# Side-chain requirements of a minibinder for a Sphingomonas nucleotidyltransferase

A protein surface that mixes hydrophobic and charged side chains poses a chemical problem: a binder must displace water from the nonpolar groups without leaving buried charges unpaired. A largely helical site on a nucleotidyltransferase from Sphingomonas presented this problem to a 64-residue minibinder.

Target sequence: MTDVAPLLRGGLERCARIVAGCEELVPFLAPVLPVQDDDLARLPVIERIASIALLKRYEQLQDMIGRLFRTYLSWDGEDVRDMSRRDQANRMERYHLIGDADDWMDFLDLRNRLVHEYPVNEIEQVDRVNECWAAIPRLTDIYEKLRQRLSEQGFHA

Starting binder sequence: MSSAARAAEYSRRLREQYGVDPEIFIKLIFGPDWEYYYDKFLNGDDDDLYEIDDPLDLFFYYFR

The predicted pose of the binder on its target:
Amino acid sequence: MTDVAPLLRGGLERCARIVAGCEELVPFLAPVLPVQDDDLARLPVIERIASIALLKRYEQLQDMIGRLFRTYLSWDGEDVRDMSRRDQANRMERYHLIGDADDWMDFLDLRNRLVHEYPVNEIEQVDRVNECWAAIPRLTDIYEKLRQRLSEQGFHA
Amino acid sequence: MSSAARAAEYSRRLREQYGVDPEIFIKLIFGPDWEYYYDKFLNGDDDDLYEIDDPLDLFFYYFR
């Protein structure tokens, strides 16, 4: 049986690095996002590069929080072997670590679109950037709530 | 085309179109995972890199 405490600690540390990476983008993106004109090409070059980095930070953050959900449930004594992603989201909602399981499933759907689909036009790329921009603070809040809950339950990183 | 020749060509395109070195570009795009992707950029054996016209689309190649 794998001891989950090291996995949980490593996951929290990685989420912290990803969140810091998101915060590094804010000075470049806050003046220009959300994009209004459906034209990323008109952004200055650094802001265009930062908008692409935002998509990757979103994927990194959503992935790691999802893994933290499973690791947390295992650490808390749940049997996660037969839980679907919806089951995991429902349980996290029951624990008040997310506000709405449907919102979490929407975050996952966006992540899957980013990973598996190339945007077919500039409008779709703008929509992805704007969706990620709106979602990142909400994902960060989920991470912070999980970190605080673990501290309250006696887990120290 | 060799991995080195491919990497050199995409470095040239990044510098010409965006004024950045590949290492800086990959650090900015991939953040904490940048070393993994930089190694793939330098040493990758994928022929599909030849087909990428816009260097910013390189991250879609590695989004896998």
């Amino acid at each position: 049986m794998t001891d989950v405490a090291p996995l949980l600690r490593g996951g929290l540390e990685r989420c912290a690095r990803i969140v810091a990476g998101c915060e590094e983008l804010v000075p470049f993106l806050a003046p220009v996002l959300p994009v209004q004109d459906d034209d990323l090409a008109r952004l200055p070059v650094i802001e265009r590069i930062a908008s692409i980095a935002l998509l990757k930070r979103y994927e990194q953050l959503q992935d790691m929080i999802g893994r933290l959900f499973r690791t947390y449930l295992s650490w808390d004594g749940e049997d996660v072997r037969d839980m679907s992603r919806r089951d995991q989201a429902n349980r996290m909602e029951r624990y008040h670590l997310i506000g709405d399981a449907d919102d979490w499933m929407d975050f996952l759907d966006l992540r899957n679109r980013l990973v598996h689909e190339y945007p077919v036009n500039e409008i779709e790329q703008v929509d992805r950037v704007n969706e990620c921009w709106a979602a990142i603070p909400r994902l960060t809040d989920i991470y912070e709530k999980l970190r605080q809950r673990l501290s309250e339950q006696g887990f120290h990183a | 085309m060799s991995s080195a020749a491919r990497a050199a060509e995409y470095s040239r395109r990044l510098r010409e179109q965006y004024g950045v070195d590949p290492e800086i570009f990959i650090k900015l795009i991939f953040g904490p995972d940048w070393e993994y992707y930089y190694d793939k950029f330098l040493n990758g054996d994928d022929d599909d890199l030849y087909e990428i016209d816009d260097p910013l689309d390189l991250f879609f190649y590695y989004f896998r």

All structures and binding outcomes were computational predictions, and none was measured. Each variant was made from the best design up to that point, called the parent, and compared with it. Mutations and residues belong to the binder unless identified as the target's.

## Variant 1

The p.Leu28Glu/p.Phe59Leu/p.Tyr62Phe variant ranked lower than the starting design. It put a charge in helix 2 and trimmed two aromatic side chains in helix 4. Neither design could be placed reliably on the target, so no contacts explained the difference.

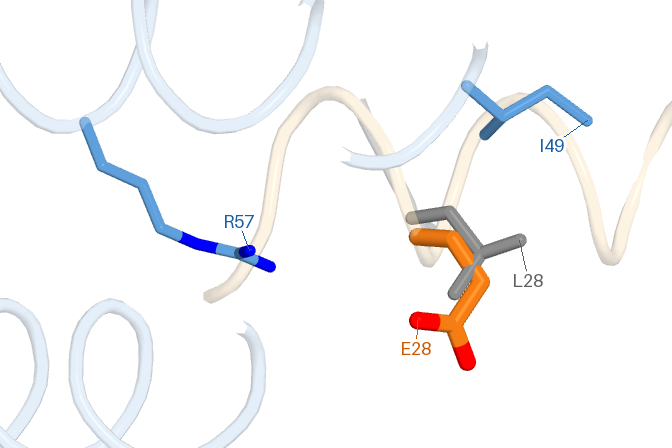
The p.Leu28Glu site, with the old side chain in gray, the new one in orange and target Ile49 and Arg57 in blue. Each close-up shows one of several predicted models, with close polar atoms joined by dashes; the description keeps to bonds found in a majority of the models.

## Variant 2

With p.Phe30Tyr/p.Phe60Tyr, predicted affinity decreased. Both mutations added a ring hydroxyl, in helices 2 and 4 respectively, but the binding geometry was too uncertain to assign partners to either.

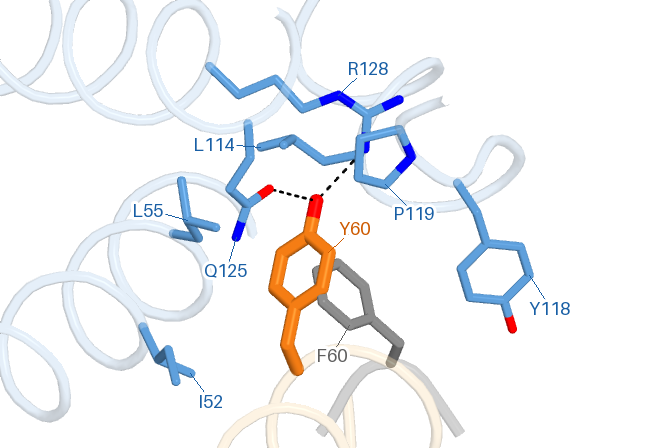
The p.Phe60Tyr site with target Ile52, Leu55, Tyr118 and Pro119.

## Variant 3

The combination p.Leu28Ile/p.Ile29Leu/p.Asp33Met underperformed the parent in silico. It exchanged neighboring isomeric side chains in helix 2 and removed a loop carboxylate, without yielding a dependable model of the complex.

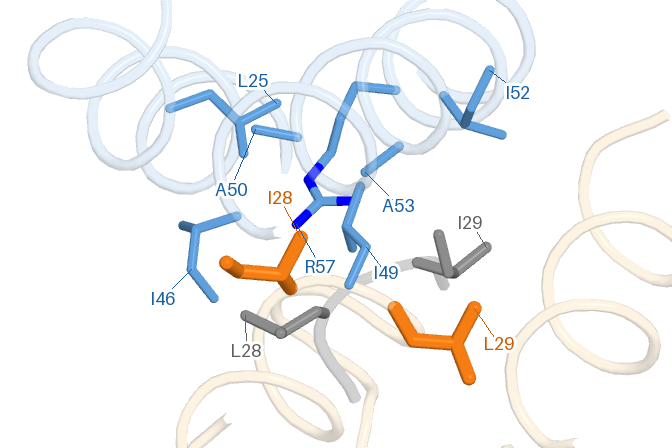
Mutations p.Leu28Ile/p.Ile29Leu with target Ile46, Ile49, Ile52 and Arg57.

## Variant 4

The p.Ala5Glu/p.Tyr18His variant scored below the parent. Both mutations made helix 1 more polar, but how that helix met the target remained unresolved.

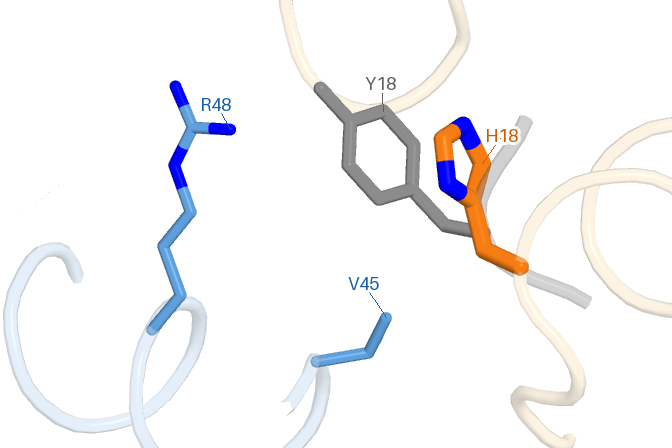
The p.Tyr18His site with target Val45 and Arg48.

## Variant 5

Predicted affinity decreased with p.Leu28Val/p.Ile29Met/p.Asp57Ser. These mutations reshaped two hydrophobic residues in helix 2 and removed a charge from helix 4. The binder's orientation was again too uncertain to interpret.

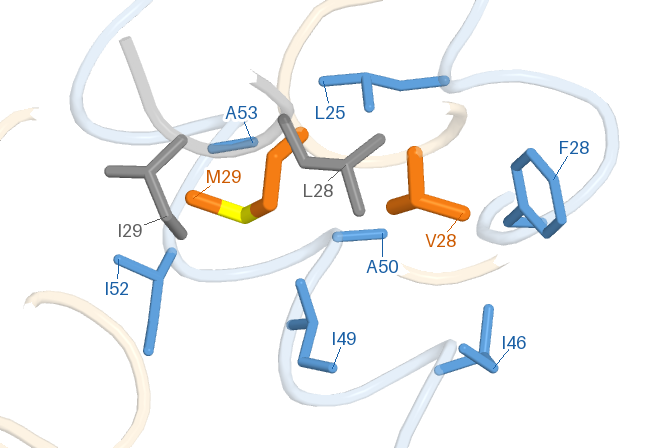
Mutations p.Leu28Val/p.Ile29Met with target Phe28, Ile46, Ile49 and Ile52.

## Variant 6

The loop mutations p.Val20Thr/p.Arg64Lys ranked lower, leaving the starting design as the parent. Threonine added polarity at similar size, and lysine preserved the positive charge. No trustworthy contacts were available to account for the result.

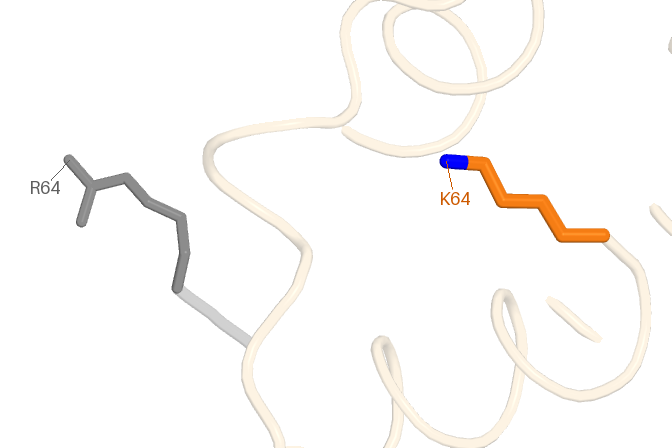
The p.Arg64Lys site, with the parent overlaid on the variant's pose and no target residue close enough to draw.

## Variant 7

The p.Arg12Ala/p.Tyr50Asp/p.Pro55Met variant far outperformed the parent in silico, and all three mutations were carried forward. The binder now adopted a well-defined position, with Met55 of helix 4 resting against target Lys56. Ala12 in helix 1 and Asp50 in helix 4 made no persistent target contact.

Replacing proline restored a backbone amide hydrogen and supplied a flexible side chain suited to lysine's aliphatic stem. This may have helped seat helix 4, although the mutation was not tested alone.

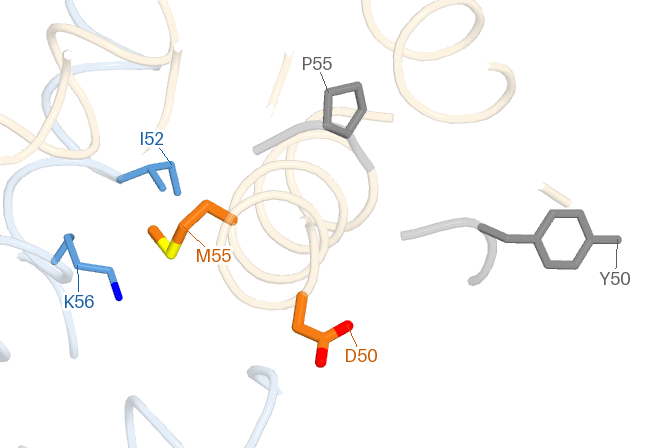
Mutations p.Tyr50Asp/p.Pro55Met with target Ile52 and Lys56, the parent overlaid on the variant's pose.

## Variant 8

With p.Phe25Met/p.Gly31Val/p.Phe63Ala, predicted affinity decreased sharply, and the binder's placement became uncertain. In the parent, Phe25 of helix 2 lay against target Ile49, loop residue Gly31 grazed target Arg57, and Phe63 nestled among target Leu40, Ala41, Arg48 and Ile52. Alanine probably left that last space unfilled, though losing the Phe25 ring or glycine's flexibility could also have contributed.

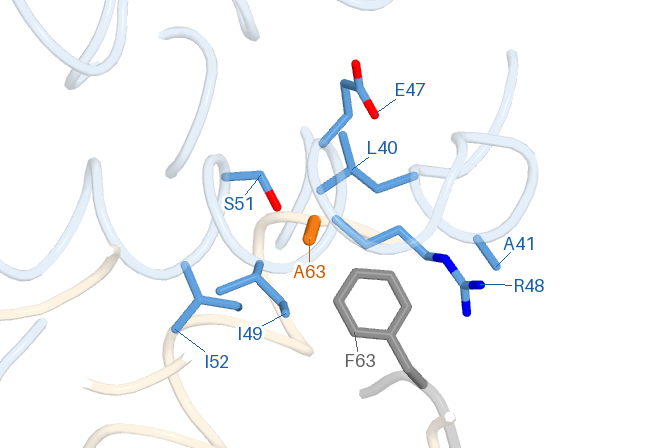
The p.Phe63Ala site with target Leu40, Ala41, Arg48 and Ile52, the variant overlaid on the parent's pose.

## Variant 9

The p.Phe25Tyr/p.Leu58Lys variant scored far below the parent. Tyr25 lost phenylalanine's contact with target Ile49. In helix 4, Leu58 had touched target Ile52, Tyr118 and Pro119, whereas lysine lay along target His116, Glu117 and Tyr118.

Asp57 gained a hydrogen bond to target Tyr118, but Val20, Leu28 and Ile29 all lost some nonpolar packing. The added polarity appeared to disturb the hydrophobic face broadly.

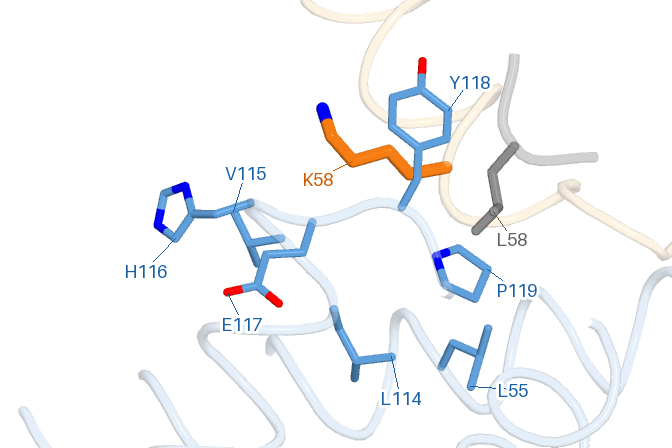
The p.Leu58Lys site with target His116, Glu117, Tyr118 and Pro119.

## Variant 10

The combination p.Leu28Asp/p.Pro32Gln/p.Phe59Tyr/p.Tyr62Asp ranked far lower and gave no reliable binding geometry. Leu28 had covered target Ile46 and Ile49, Pro32 target Arg17 and Ile18, and Phe59 target Arg48 and Ile49. Tyr62 had contacted target Leu40, Glu122 and Gln125. All four replacements were more polar, and the aspartates probably suited these surfaces poorly because burying a carboxylate is costly.

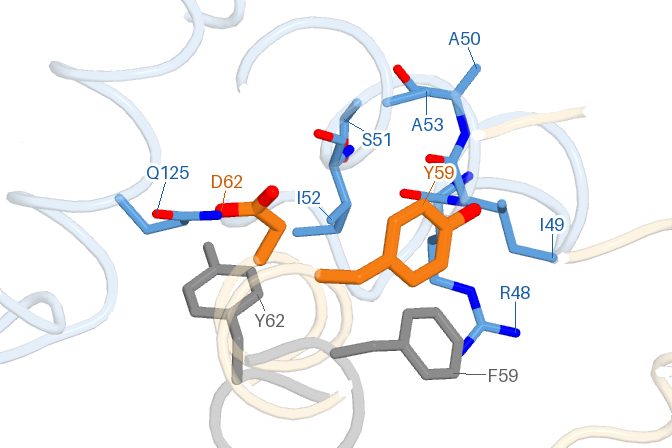
Mutations p.Phe59Tyr/p.Tyr62Asp with target Arg48, Ile49, Ile52 and Gln125, the variant overlaid on the parent's pose.

## Variant 11

Predicted affinity decreased greatly with p.Phe30Glu/p.Leu58Asp. Glu30 replaced ring packing against target Lys56 with a salt bridge, and its backbone hydrogen bond switched from target Gln60 to Arg57. Asp58 only brushed target Tyr118, giving up leucine's contacts with target Ile52 and Pro119. Met55 also separated from target Lys56. The new ion pair apparently could not offset the lost packing.

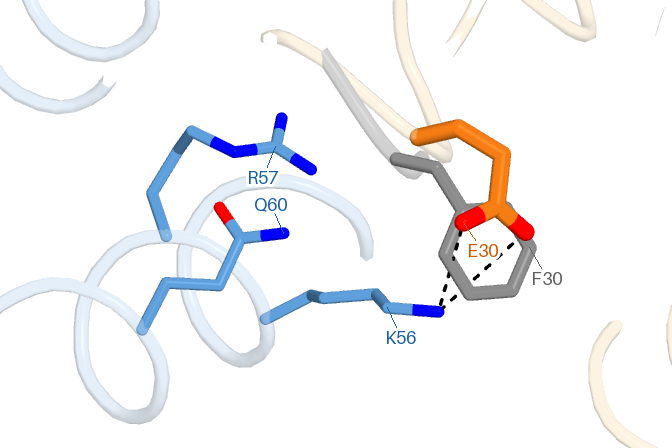
The p.Phe30Glu site with target Lys56, Arg57 and Gln60.

## Variant 12

The p.Val20Ile/p.Ile29Phe/p.Leu58Arg variant underperformed in silico by a wide margin. Ile20 kept valine's contacts with target Val45 and Ile49, while the bulkier Phe29 retained target Ile52 and Ala53 but lost Ile49. Arg58 hydrogen-bonded to the backbone of target Val115 and left target Ile52 and Pro119.

Lysine, aspartate and arginine at position 58 had each accompanied a large decline. This suggested a preference for a nonpolar residue, although other mutations were present every time.

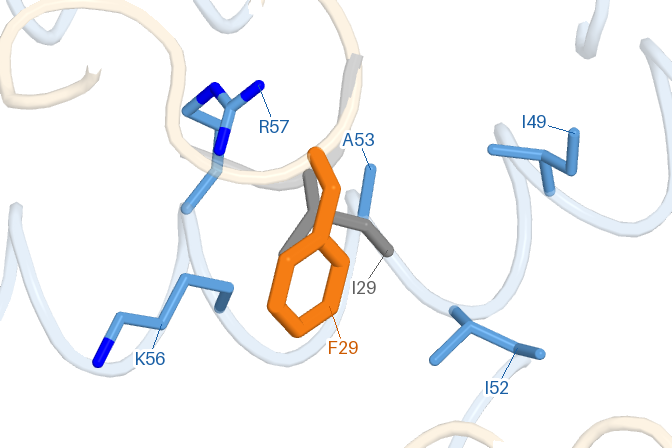
The p.Ile29Phe site with target Ile49, Ile52, Ala53 and Arg57.

## Variant 13

The p.Phe41Tyr/p.Asp48Gly variant scored above the parent and replaced it. Neither position, in helices 3 and 4 respectively, consistently touched the target before or after mutation. Pro32 gained packing against target Arg57 and Gln60, so the benefit may have come from an indirect adjustment of the binder.

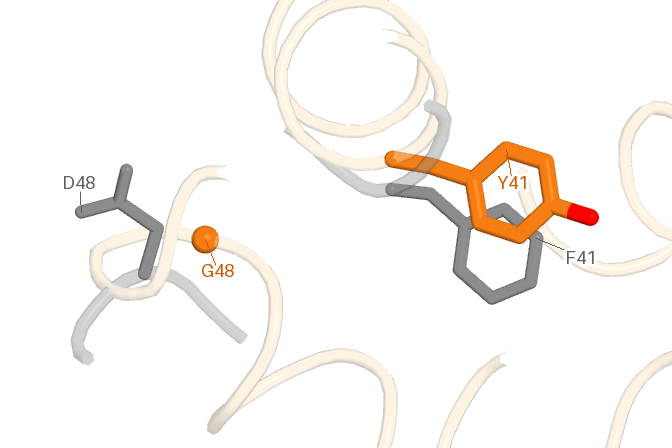
Mutations p.Phe41Tyr/p.Asp48Gly, with no target residue close enough to draw.

## Variant 14

With p.Ser3Leu/p.Gln17Lys/p.Arg64Pro, predicted affinity was essentially unchanged, and the parent was retained. The two helix 1 positions and the C-terminal residue had no lasting target contacts in either design, consistent with their apparent tolerance.

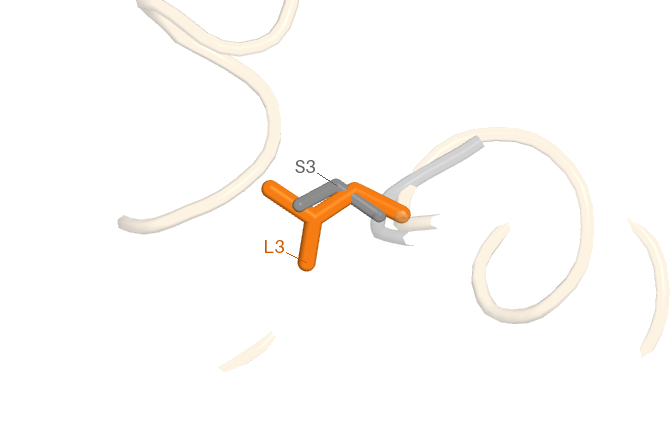
The p.Ser3Leu site, with no target residue within drawing range.

## Variant 15

The pair p.Asp33Leu/p.Tyr61Met ranked lower than the parent. Loop residue Asp33 had formed a salt bridge with target Arg14 and a hydrogen bond with target Gln60, neither of which a leucine side chain could supply. In helix 4, Met61 still touched target Pro119 but lost tyrosine's hydrogen bond to that residue's backbone and its packing against target Tyr118. Either mutation could have explained the decline.

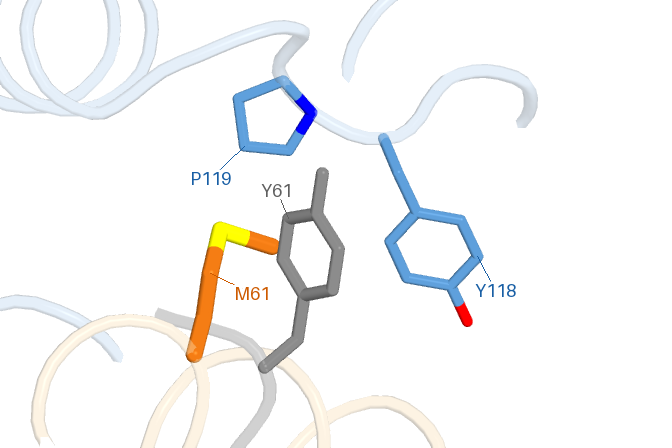
The p.Tyr61Met site with target Tyr118 and Pro119.

## Variant 16

The p.Leu28Arg/p.Asp33Glu variant scored far below the parent. Arg28 kept the contact with target Ile49 and the backbone hydrogen bond to target Arg57, but lost target Ile46. Glu33 preserved the salbridge to target Arg14 without the hydrogen bond to target Gln60, and Pro32 withdrew from target Arg57 and Gln60. A charge beside the target's isoleucines and an overlong acid in the loop were both plausible causes.

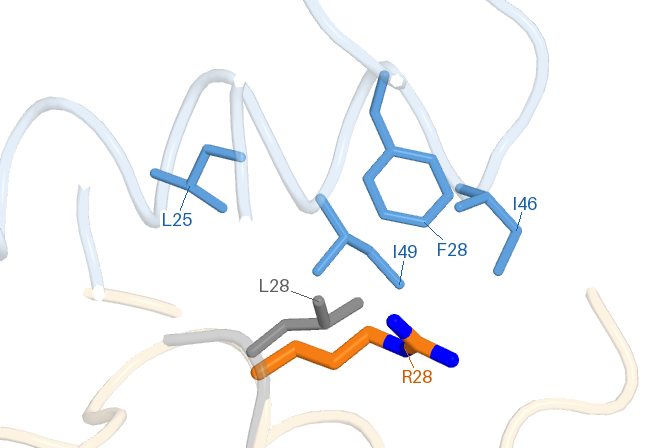
The p.Leu28Arg site with target Leu25, Phe28, Ile46 and Ile49.

## Variant 17

Predicted affinity increased with p.Glu23Lys/p.Leu56Phe/p.Tyr62Val/p.Arg64Pro, and this variant became the parent. Of the four positions, only 62 steadily engaged the target. Valine kept the contact with target Gln125 but gave up target Leu40 and Glu122, including a hydrogen bond to the latter's backbone. Elsewhere, binder Leu28 gained packing against target Phe28. These changes did not clearly explain the improvement, and no single mutation could be credited.

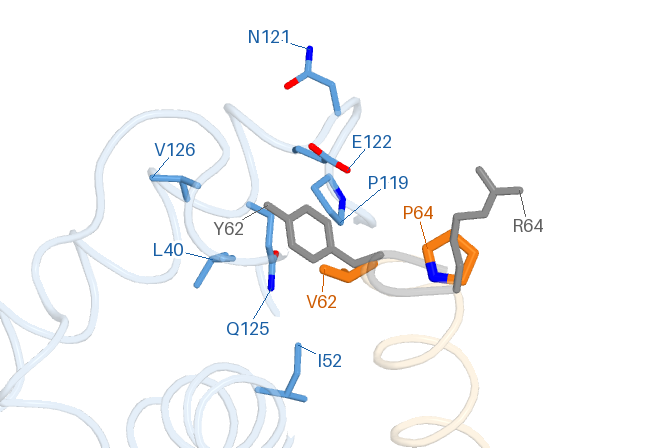
Mutations p.Tyr62Val/p.Arg64Pro with target Leu40, Glu122 and Gln125.

## Variant 18

The p.Tyr18Asp/p.Pro32Tyr/p.Asp57Val variant underperformed the parent in silico. Asp18 stayed against target Val45 and added a salt bridge to target Arg48, while Val57 made fuller contact with target Tyr118 than aspartate had. Tyr32 kept target Arg17 and gained packing and a hydrogen bond with target Arg14, but lost proline's contacts with target Ile18 and Arg57. That loss, or reduced loop rigidity, may have outweighed the additions.

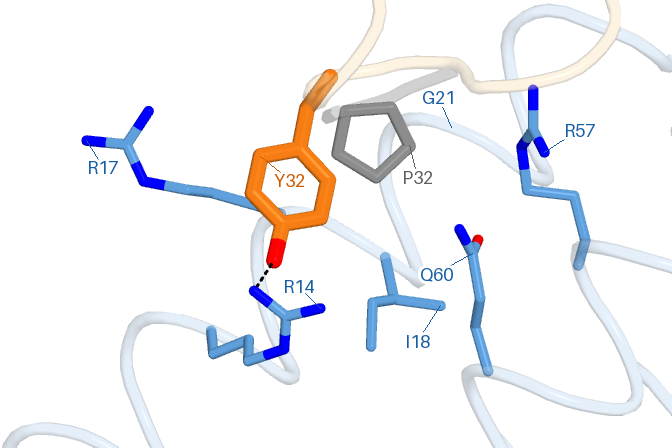
The p.Pro32Tyr site with target Arg14, Arg17, Ile18 and Arg57.

## Variant 19

With p.Pro32Tyr/p.Phe63Leu, the design ranked lower than the parent. Tyr32 again traded target Ile18 and Arg57 for Arg14. Leu63 retained target Leu40 and Ile52, reached target Gln125 and formed a backbone hydrogen bond to target Arg48, but lacked the ring's packing against target Ala41 and Arg48. The repeated decline was consistent with a preference for Pro32, although the smaller residue at position 63 may have shared responsibility.

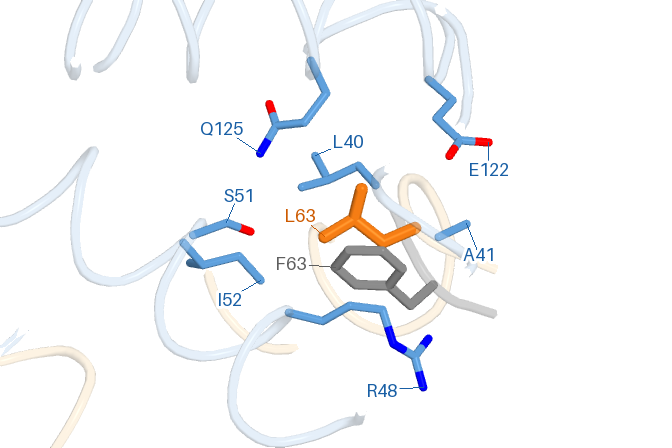
The p.Phe63Leu site with target Leu40, Ala41, Arg48, Ile52 and Gln125.

## The resulting design

Variant 17 was the best design overall and ranked far higher than the start. It combined p.Arg12Ala/p.Tyr50Asp/p.Pro55Met, p.Phe41Tyr/p.Asp48Gly and p.Glu23Lys/p.Leu56Phe/p.Tyr62Val/p.Arg64Pro.

Final binder sequence: MSSAARAAEYSARLREQYGVDPKIFIKLIFGPDWEYYYDKYLNGDDDGLDEIDDMFDLFFYVFP

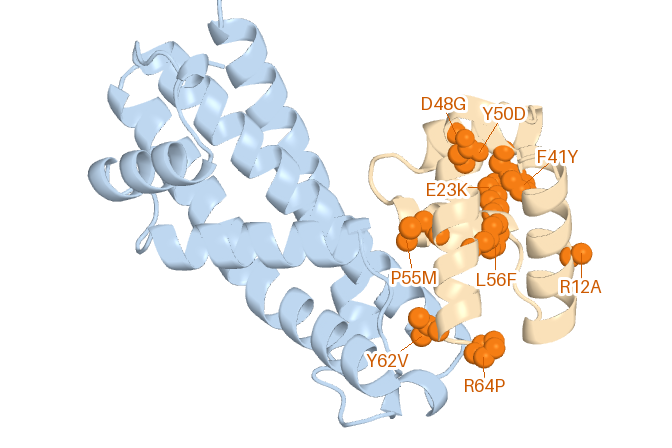
The whole final complex, with the target in pale blue, the binder in pale orange and side chains that differ from the start as orange spheres.

## What the predictions favored at this site

The predictions favored a continuous nonpolar face over target Val45, Ile49, Ile52 and Ala53, built from aliphatic Val20, Leu28 and Ile29 and aromatic Tyr18, Phe25 and Phe59. Beside it, they favored a large ring at position 63 near target Leu40, leucine at 58 between target Ile52 and Tyr118, and tyrosine at 61 to pack against and hydrogen-bond with target Pro119. Methionine at 55, against target Lys56, accompanied the largest gain, while valine sufficed at 62.

At the polar edge, the preferred arrangement was a compact Pro32 and a short acid, Asp33, linking target Arg14 and Gln60. Backbone hydrogen bonds from binder residues 28 to 30 engaged target Arg57 and Gln60.

The predictions disfavored charges at positions 28 and 58, smaller side chains at 63, and replacement of Phe25, Pro32 or Asp33. New salt bridges did not rescue variants that also gave up nonpolar packing. Because every variant carried several mutations, these preferences for individual positions remained inferences.